The target was the SSB domain of the single-stranded DNA-binding protein from Treponema pallidum.

Target sequence: VNHVVLVGRLTRDAELKYTSAGGALCRFSVAINRRRKSGDDWVEEVNFFDIVLWGRQGEVISQYLIKGKQVAVEGELRQSRWEQEGQSRSKVEISATNVQLLG

Starting minibinder: ESPERRRTRREAEFLDRVLRAVDREYRRRAAGEGPDPDEIVAEDEEAVATARRQLARLRRRLAQ

This is the structural model for those sequences.
């Protein structure tokens, strides 16, 4: 089973792109804050997760996906692998199946 | 049901599912079953609170 749910906010405005075949692709990043105890103190940590939203939903909502916008995201993890300058590279993104604007 | 009301229902159902998942994770961590039992992890509380208020608003619209 591969299923992800995130609730957080955008770190910057989303980018809307189109493939050569004309498919819409909306890319954005979601910040997830957490606090971790370190000794007697609390440390704030922020994790950033890359989201890809394909198709009409991405095309329609991208204009509202601005920096600081709060969202709920459902999707699955996707790993891409490729070679760059003779080195193996990899990247994990969340392929969103649903994104809902909050607020 | 109108297209607008159907969208509202789908949005409410999605947020309800999301918030149930958040609540399950909070309960797991409170029981010490998280991946690091020495860490207490708080979600983005502001975004979660916004989602809860939004769900309440959507449910009120559906009750009308």
């Amino acid at each position: 089973v591969n299923h992800v749910v995130l609730v957080g906010r955008l770190t910057r405005d989303a980018e809307l792109k189109y493939t050569s075949a004309g498919g819409a692709l909306c890319r954005f990043s979601v910040a997830i804050n957490r606090r971790r105890k370190s000794g007697d103190d609390w440390v704030e940590e922020v994790n950033f997760f890359d989201i890809v939203l394909w198709g009409r939903q991405g095309e329609v909502i991208s204009q509202y996906l601005i920096k600081g916008k709060q969202v709920a995201v459902e999707g699955e993890l996707r790993q891409s692998r490729w070679e760059q300058e003779g080195q193996s590279r990899s990247k994990v993104e969340i392929s969103a199946t649903n994104v809902q604007l909050l607020g | 049901e109108s297209p607008e009301r159907r969208r509202t229902r789908r949005e409410a159902e999605f947020l309800d599912r999301v918030l149930r998942a958040v609540d399950r994770e909070y309960r797991r961590r409170a029981a010490g079953e998280g991946p690091d039992p020495d860490e207490i992890v708080a979600e983005d509380e502001e975004a979660v609170a916004t989602a809860r208020r939004q769900l309440a608003r959507l449910r009120r619209r559906l009750a009308q």

All structures and binding effects described here, however plausible, were computed rather than measured.

With T50Q, the binder was predicted to bind about as strongly as the starting sequence. In its second helix, Thr50 had hydrogen-bonded to target Gln70 and rested against Leu102. The longer glutamine kept the Leu102 contact and traded the hydrogen bond for contact with target Gly103, apparently an even exchange. Threonine stayed.

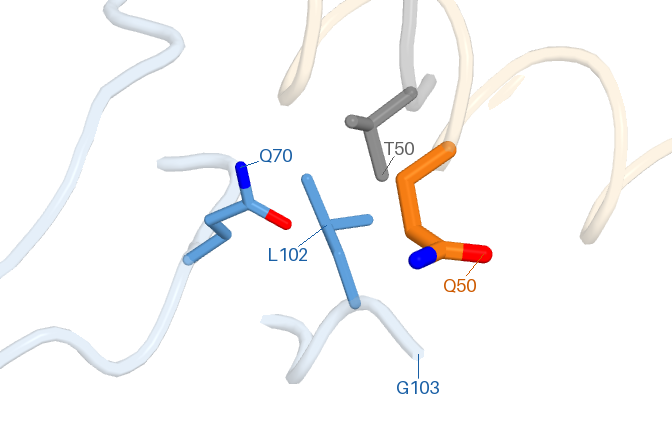
T50Q, with the old side chain in gray, the new one in orange, and target Gln70, Leu102 and Gly103 in blue. These views use one predicted model apiece and draw its polar contacts as dashes; only those that persist from model to model count as bonds in the text.

The D16E design performed like the parent sequence in the predictions and was set aside. Neither acidic side chain at this first-helix position made steady contact with the target, which probably explained the indifference.

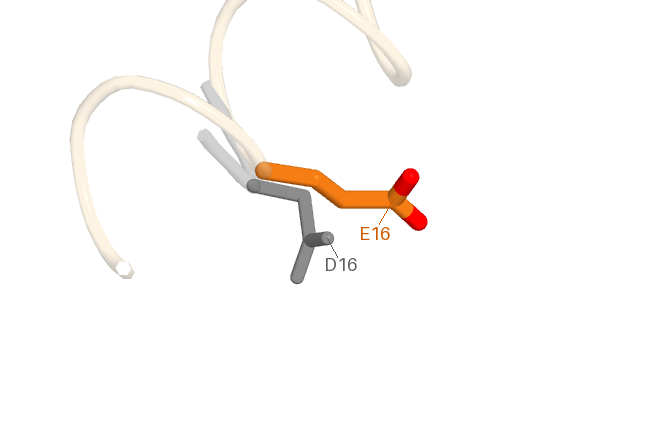
D16E, with no target residue near enough to draw.

For Q54T, the computed outcome was negative for binding. Gln54, in the second helix, had lain against target Leu102 and hydrogen-bonded to the backbone of Leu101 and Gly103. With threonine, likely too short to reach that backbone, the binder could not be placed reliably. Glutamine was retained.

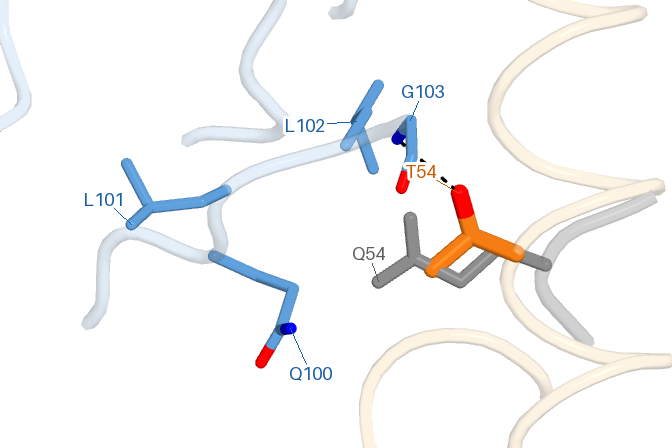
Q54T beside target Gln100, Leu101, Leu102 and Gly103.

Carrying I40V, the binder was expected to attach slightly more firmly. Ile40, on the binder's strand, had leaned on target Trp42, whereas the smaller valine only grazed Arg35, Arg36 and Trp42. These contacts did not explain the gain. The design became the parent sequence.

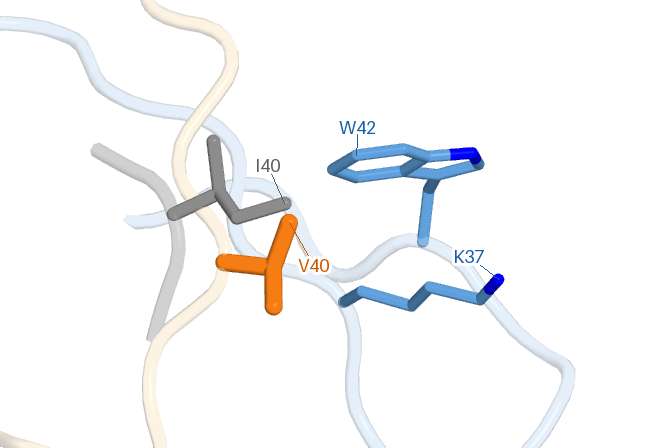
I40V beside target Lys37 and Trp42.

Edited by A42F+D44S+E46D, the binder was predicted to bind slightly more strongly. On the strand, Phe42 lay against target Arg35 and Trp42 and formed a backbone hydrogen bond with Arg35, while Ser44 bonded to the backbone of target Val7 and Asn33. Both replaced glancing contacts; position 46, in the second helix, remained peripheral. Better strand anchoring plausibly helped, though no substitution was isolated. All three were carried forward.

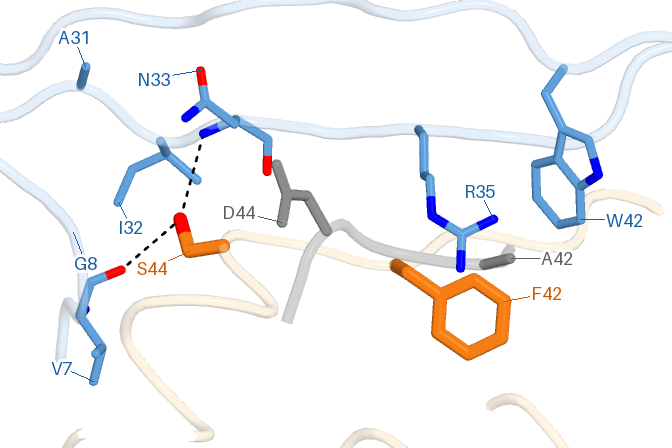
D44S and A42F, with the old binder overlaid on the new pose, near target Val7, Asn33, Arg35 and Trp42.

The L15Q design fell far below the parent sequence in predicted binding and was dropped. Leu15, in the first helix, had nestled against target Gln100, and with glutamine no dependable binding arrangement emerged. The position seemed to need a nonpolar side chain despite its polar neighbour.

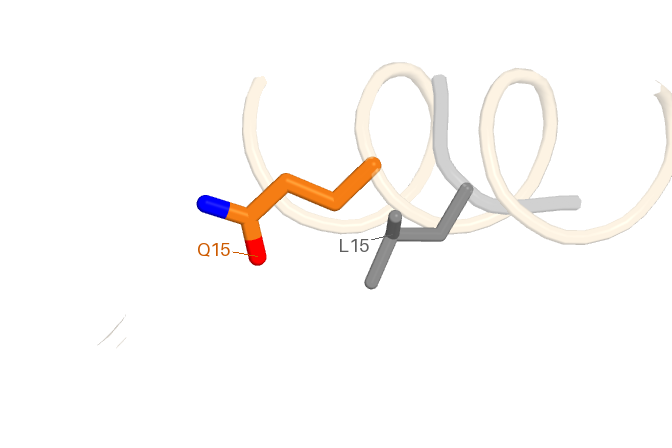
L15Q, with the old binder overlaid on the new pose and no target residue within drawing range.

The computed effect of F14T+V40D was flat for binding. In the first helix, Phe14 had covered target Ala72, Glu74, Asn98 and Gln100; threonine reached only Asn98. On the strand, Asp40 exchanged a backbone hydrogen bond with target Lys37 for a salt bridge to Arg34 and contact with Arg36. Gains may have offset losses, and neither substitution was kept.

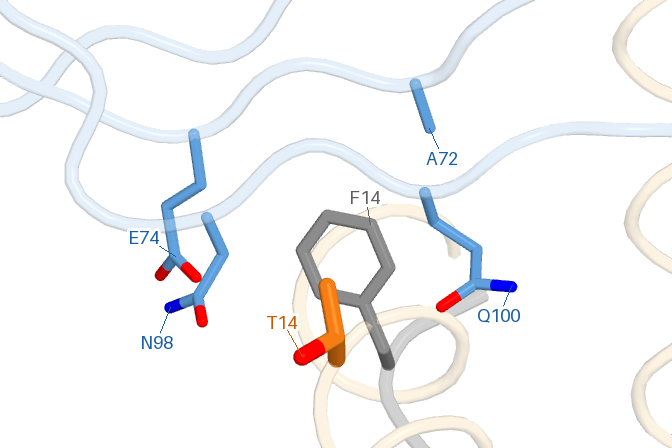
F14T beside target Ala72, Glu74, Asn98 and Gln100.

Carrying E11R+V41A+S44D, the binder was expected to attach with about equal firmness. Arg11, in the first helix, added hydrogen bonding to an existing contact with target Gln100, while Ala41 lost valine's contact with target Arg34. Asp44 gave up serine's backbone bonds for a salt bridge to target Arg9. Opposing effects may have cancelled, and the parent sequence stood.

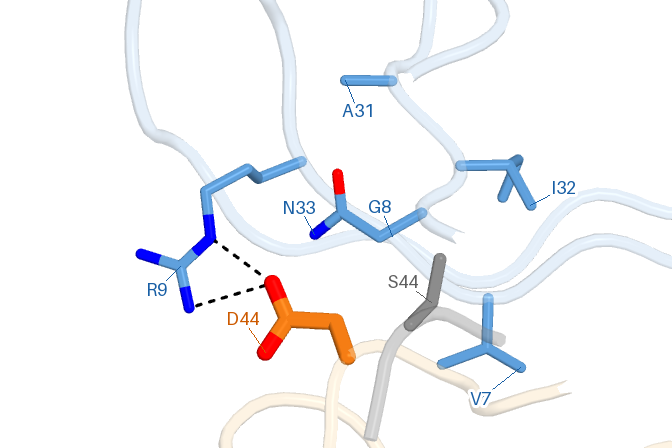
S44D near target Val7, Arg9 and Asn33.

With E11Q+V41A, the binder was predicted to bind more strongly. Gln11 touched target Gln100 as glutamate had, but without the charge. Ala41 replaced contact with target Arg34 by a backbone hydrogen bond to Arg35, perhaps because a smaller side chain let the strand settle closer. Credit could not be divided, and both were adopted.

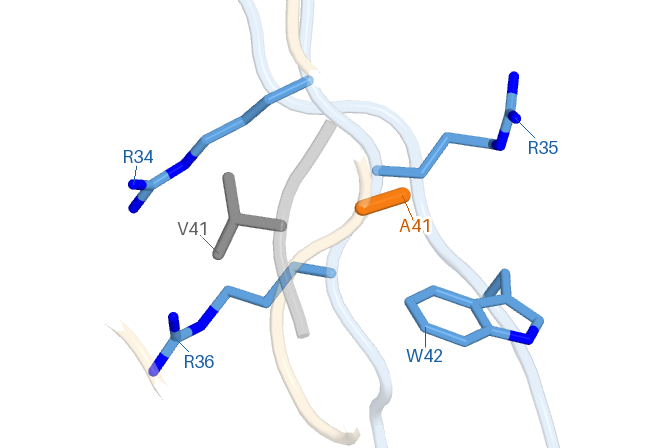
V41A beside target Arg34, Arg35, Arg36 and Trp42.

The D46Q+R57L design greatly underperformed the parent sequence in modelled binding and was discarded. In the second helix, Asp46 had brushed target Arg9 and Gln70, and Arg57 had hydrogen-bonded to the backbone of target Gly103. The edited binder had no reliable placement. Losing the charge near Arg9, the arginine's hydrogen bond, or both could have been responsible.

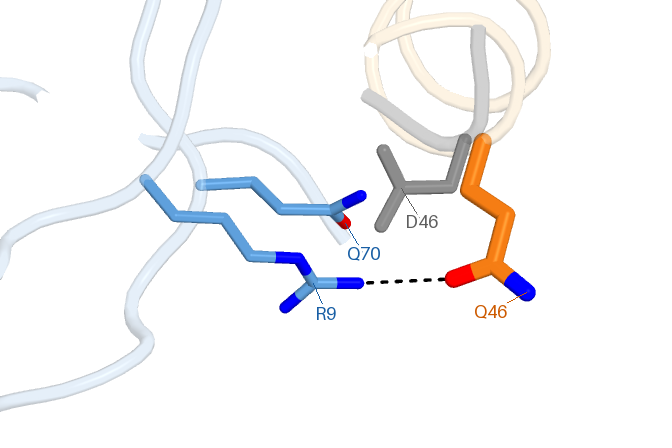
D46Q beside target Arg9 and Gln70.

For P35G, the computed outcome was positive for binding, and the substitution joined the parent sequence. Neither residue at this binder loop position touched the target steadily, so direct contacts offered no explanation. Replacing rigid proline with flexible glycine may have eased the approach of the strand that followed.

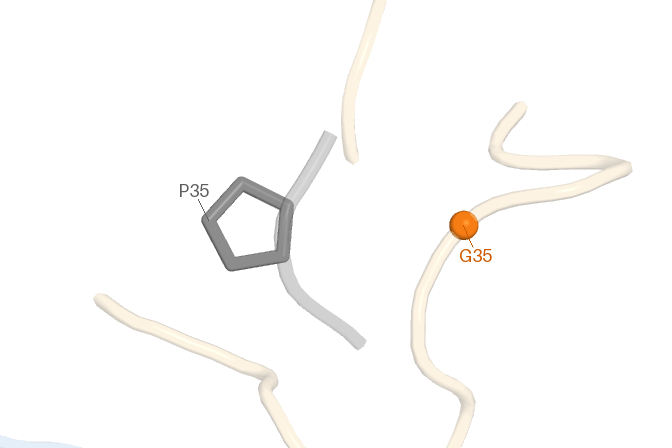
P35G, with the old binder overlaid on the new pose and no target residue close enough to show.

Carrying R17N+E43Y+E45W, the binder was expected to attach far less firmly. Each substitution removed a salt bridge: first-helix Arg17 to target Glu74, strand Glu43 to target Arg34, and second-helix Glu45 to target Arg35. Tyr43 still touched target Ile32 and hydrogen-bonded to Arg34, but Asn17 and Trp45 found no steady partners. The combined loss of charge pairing was a likely cause, and the design was rejected.

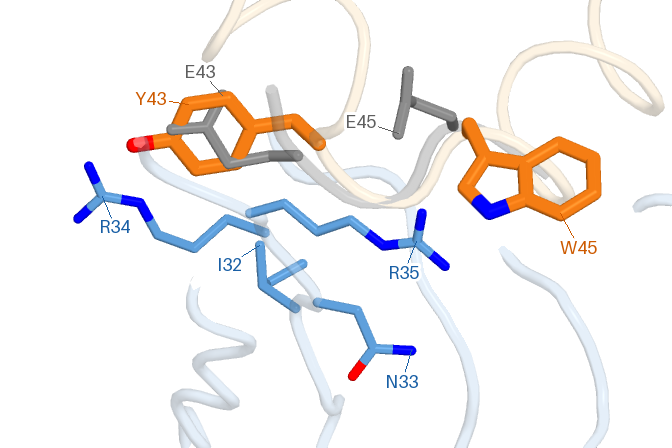
E43Y and E45W near target Ile32, Asn33, Arg34 and Arg35.

Edited by R17H, the binder was predicted to bind slightly less strongly. Histidine, shorter and mostly neutral, made a hydrogen bond to target Glu74 in place of the salt bridge. This suggested a modest benefit from positive charge there, and arginine stayed.

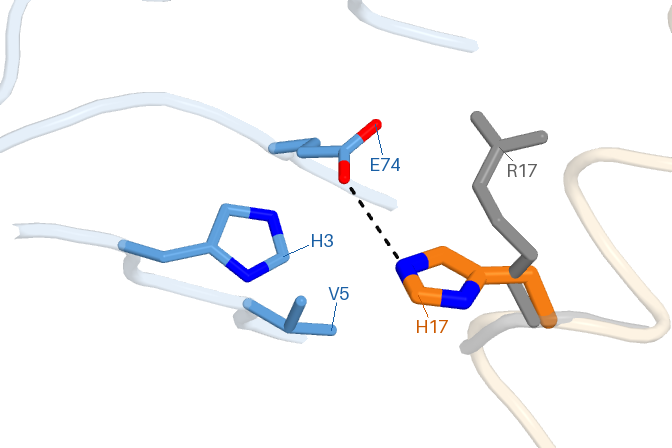
R17H beside target His3, Val5 and Glu74.

The L15S+S44H design trailed the parent sequence by a wide margin in predicted binding. It removed both the leucine against target Gln100 and the serine bonded to the backbone of target Val7 and Asn33, and its placement became uncertain. Another polar residue at binder position 15 may have sufficed, although histidine could also have crowded the strand. Neither was kept.

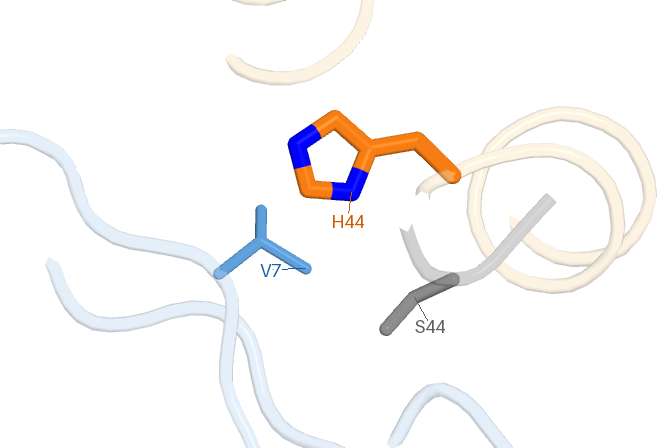
S44H near target Val7, with the old binder overlaid on the new pose.

Computed on its own, S44D was negative for binding. Aspartate again formed a salt bridge with target Arg9 at the expense of hydrogen bonds to the backbone of Val7 and Asn33. Those close bonds appeared more valuable than the charge pair, so serine remained.

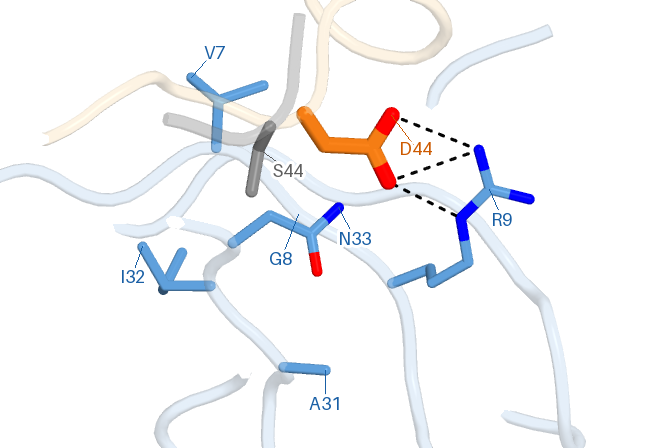
S44D among target Val7, Gly8, Arg9 and Asn33.

Carrying V40G, the binder was expected to attach far less firmly. The backbone hydrogen bond at this position moved from target Lys37 to Arg35, binder Phe42 lost its own bond to Arg35, and binder Ala41 lost contact with target Arg34 and Arg36. Glycine favors strands poorly and probably loosened this one. Valine was retained.

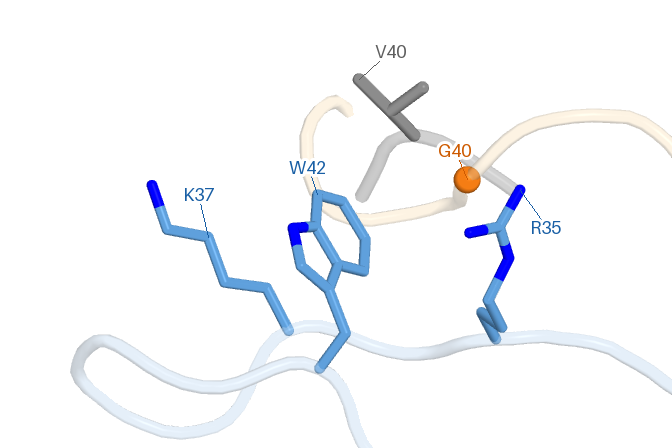
V40G beside target Arg35, Lys37 and Trp42.

With D36E+E43F, the binder was predicted to bind more strongly, and both substitutions were adopted. Loop position 36 had no steady target contact before or after. Glu43 had touched target Ile32 and formed a salt bridge with Arg34, whereas Phe43 lay against Val7. The binder's strand now paired with the backbone of target His3, Val5 and Val7, setting binder Phe42 against target Val4, Ile32 and Phe49. This more hydrophobic seating plausibly explained the gain, though neither substitution was tested alone.

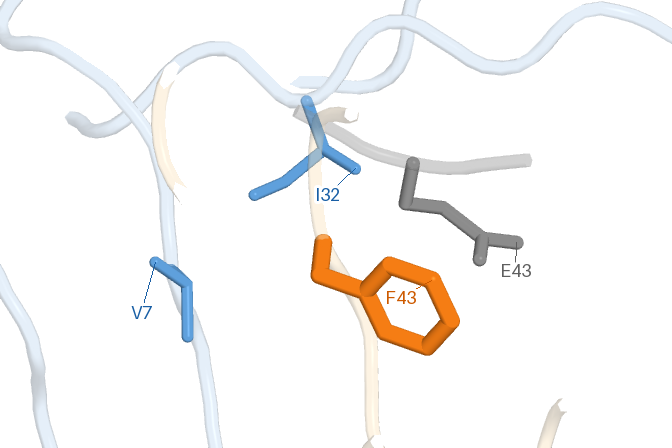
E43F near target Val7 and Ile32, with the old binder overlaid on the new pose.

The E4R+E13R+R29A design performed far worse than the parent sequence in the predictions and was dropped. In the first helix, positions 4 and 13 had no steady target contact in either form, while Ala29 lost arginine's contact with target Arg34. Since that also relieved a close approach of like charges, the contacts explained the result poorly. New arginines might have destabilized an already arginine-rich helix.

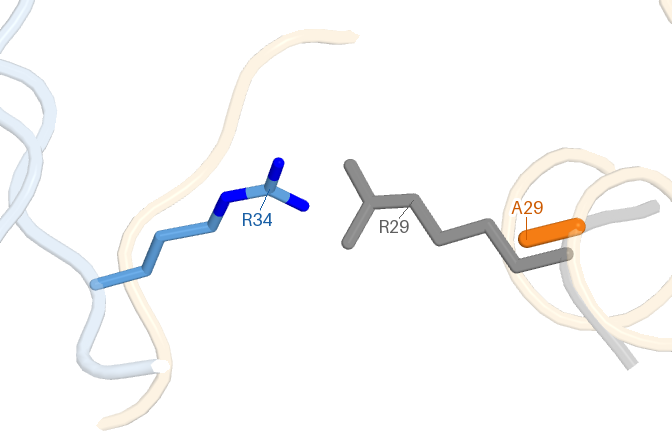
R29A beside target Arg34.

For F43E+S44D, the computed outcome was strongly negative for binding. Glu43 exchanged the ring's contact with target Val7 for a backbone hydrogen bond to Asn33, and Asp44 traded serine's backbone bonds for the salt bridge with target Arg9. The binder shifted, and new salt bridges from its loop to target Arg34 and Arg36 apparently failed to compensate. Neither substitution was kept.

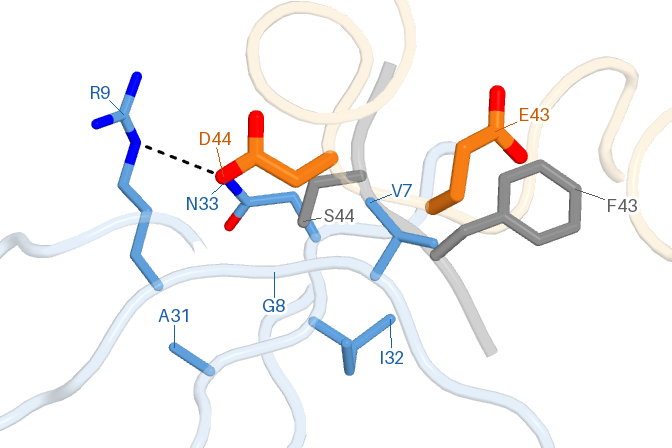
S44D and F43E near target Val7, Arg9, Ile32 and Asn33.

The best design overall carried E11Q+P35G+D36E+I40V+V41A+A42F+E43F+D44S+E46D. It was predicted to bind far better than the starting sequence, with a confidently modelled interface.

Final minibinder: ESPERRRTRRQAEFLDRVLRAVDREYRRRAAGEGGEPDEVAFFSEDAVATARRQLARLRRRLAQ

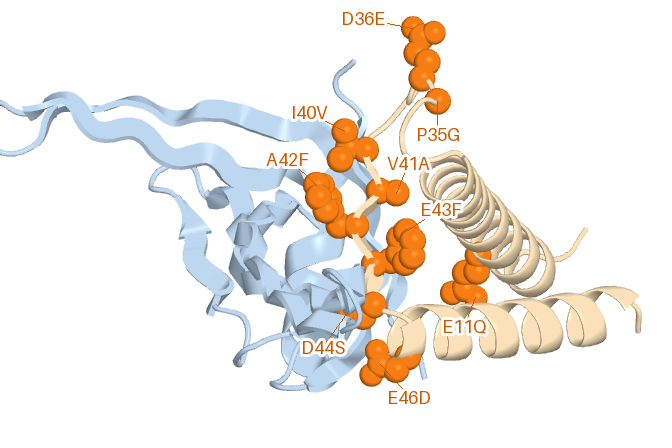
The final complex, with the target in pale blue, the binder in pale orange and the substituted side chains as orange spheres.

The predictions favored a binder strand paired with the target's backbone from His3 to Val7. That strand did best with valine at 40, alanine at 41, phenylalanines at 42 and 43 against the target's hydrophobic residues, and a small hydrogen-bonding serine at 44, although several of these arrived only in combination.

In the first helix, they favored nonpolar Leu15 against target Gln100 and, more mildly, positive Arg17 opposite target Glu74, with binder Phe14 and Val18 covering the surface around target Ala72. In the second, they favored a long, polar Gln54 reaching the backbone on either side of target Leu102, and keeping Asp46, which faced target Arg9, together with binder Arg57.

They disfavored polar residues at binder position 15, glycine at 40, threonine at 54, and trading the backbone hydrogen bonds at 44 for a salt bridge.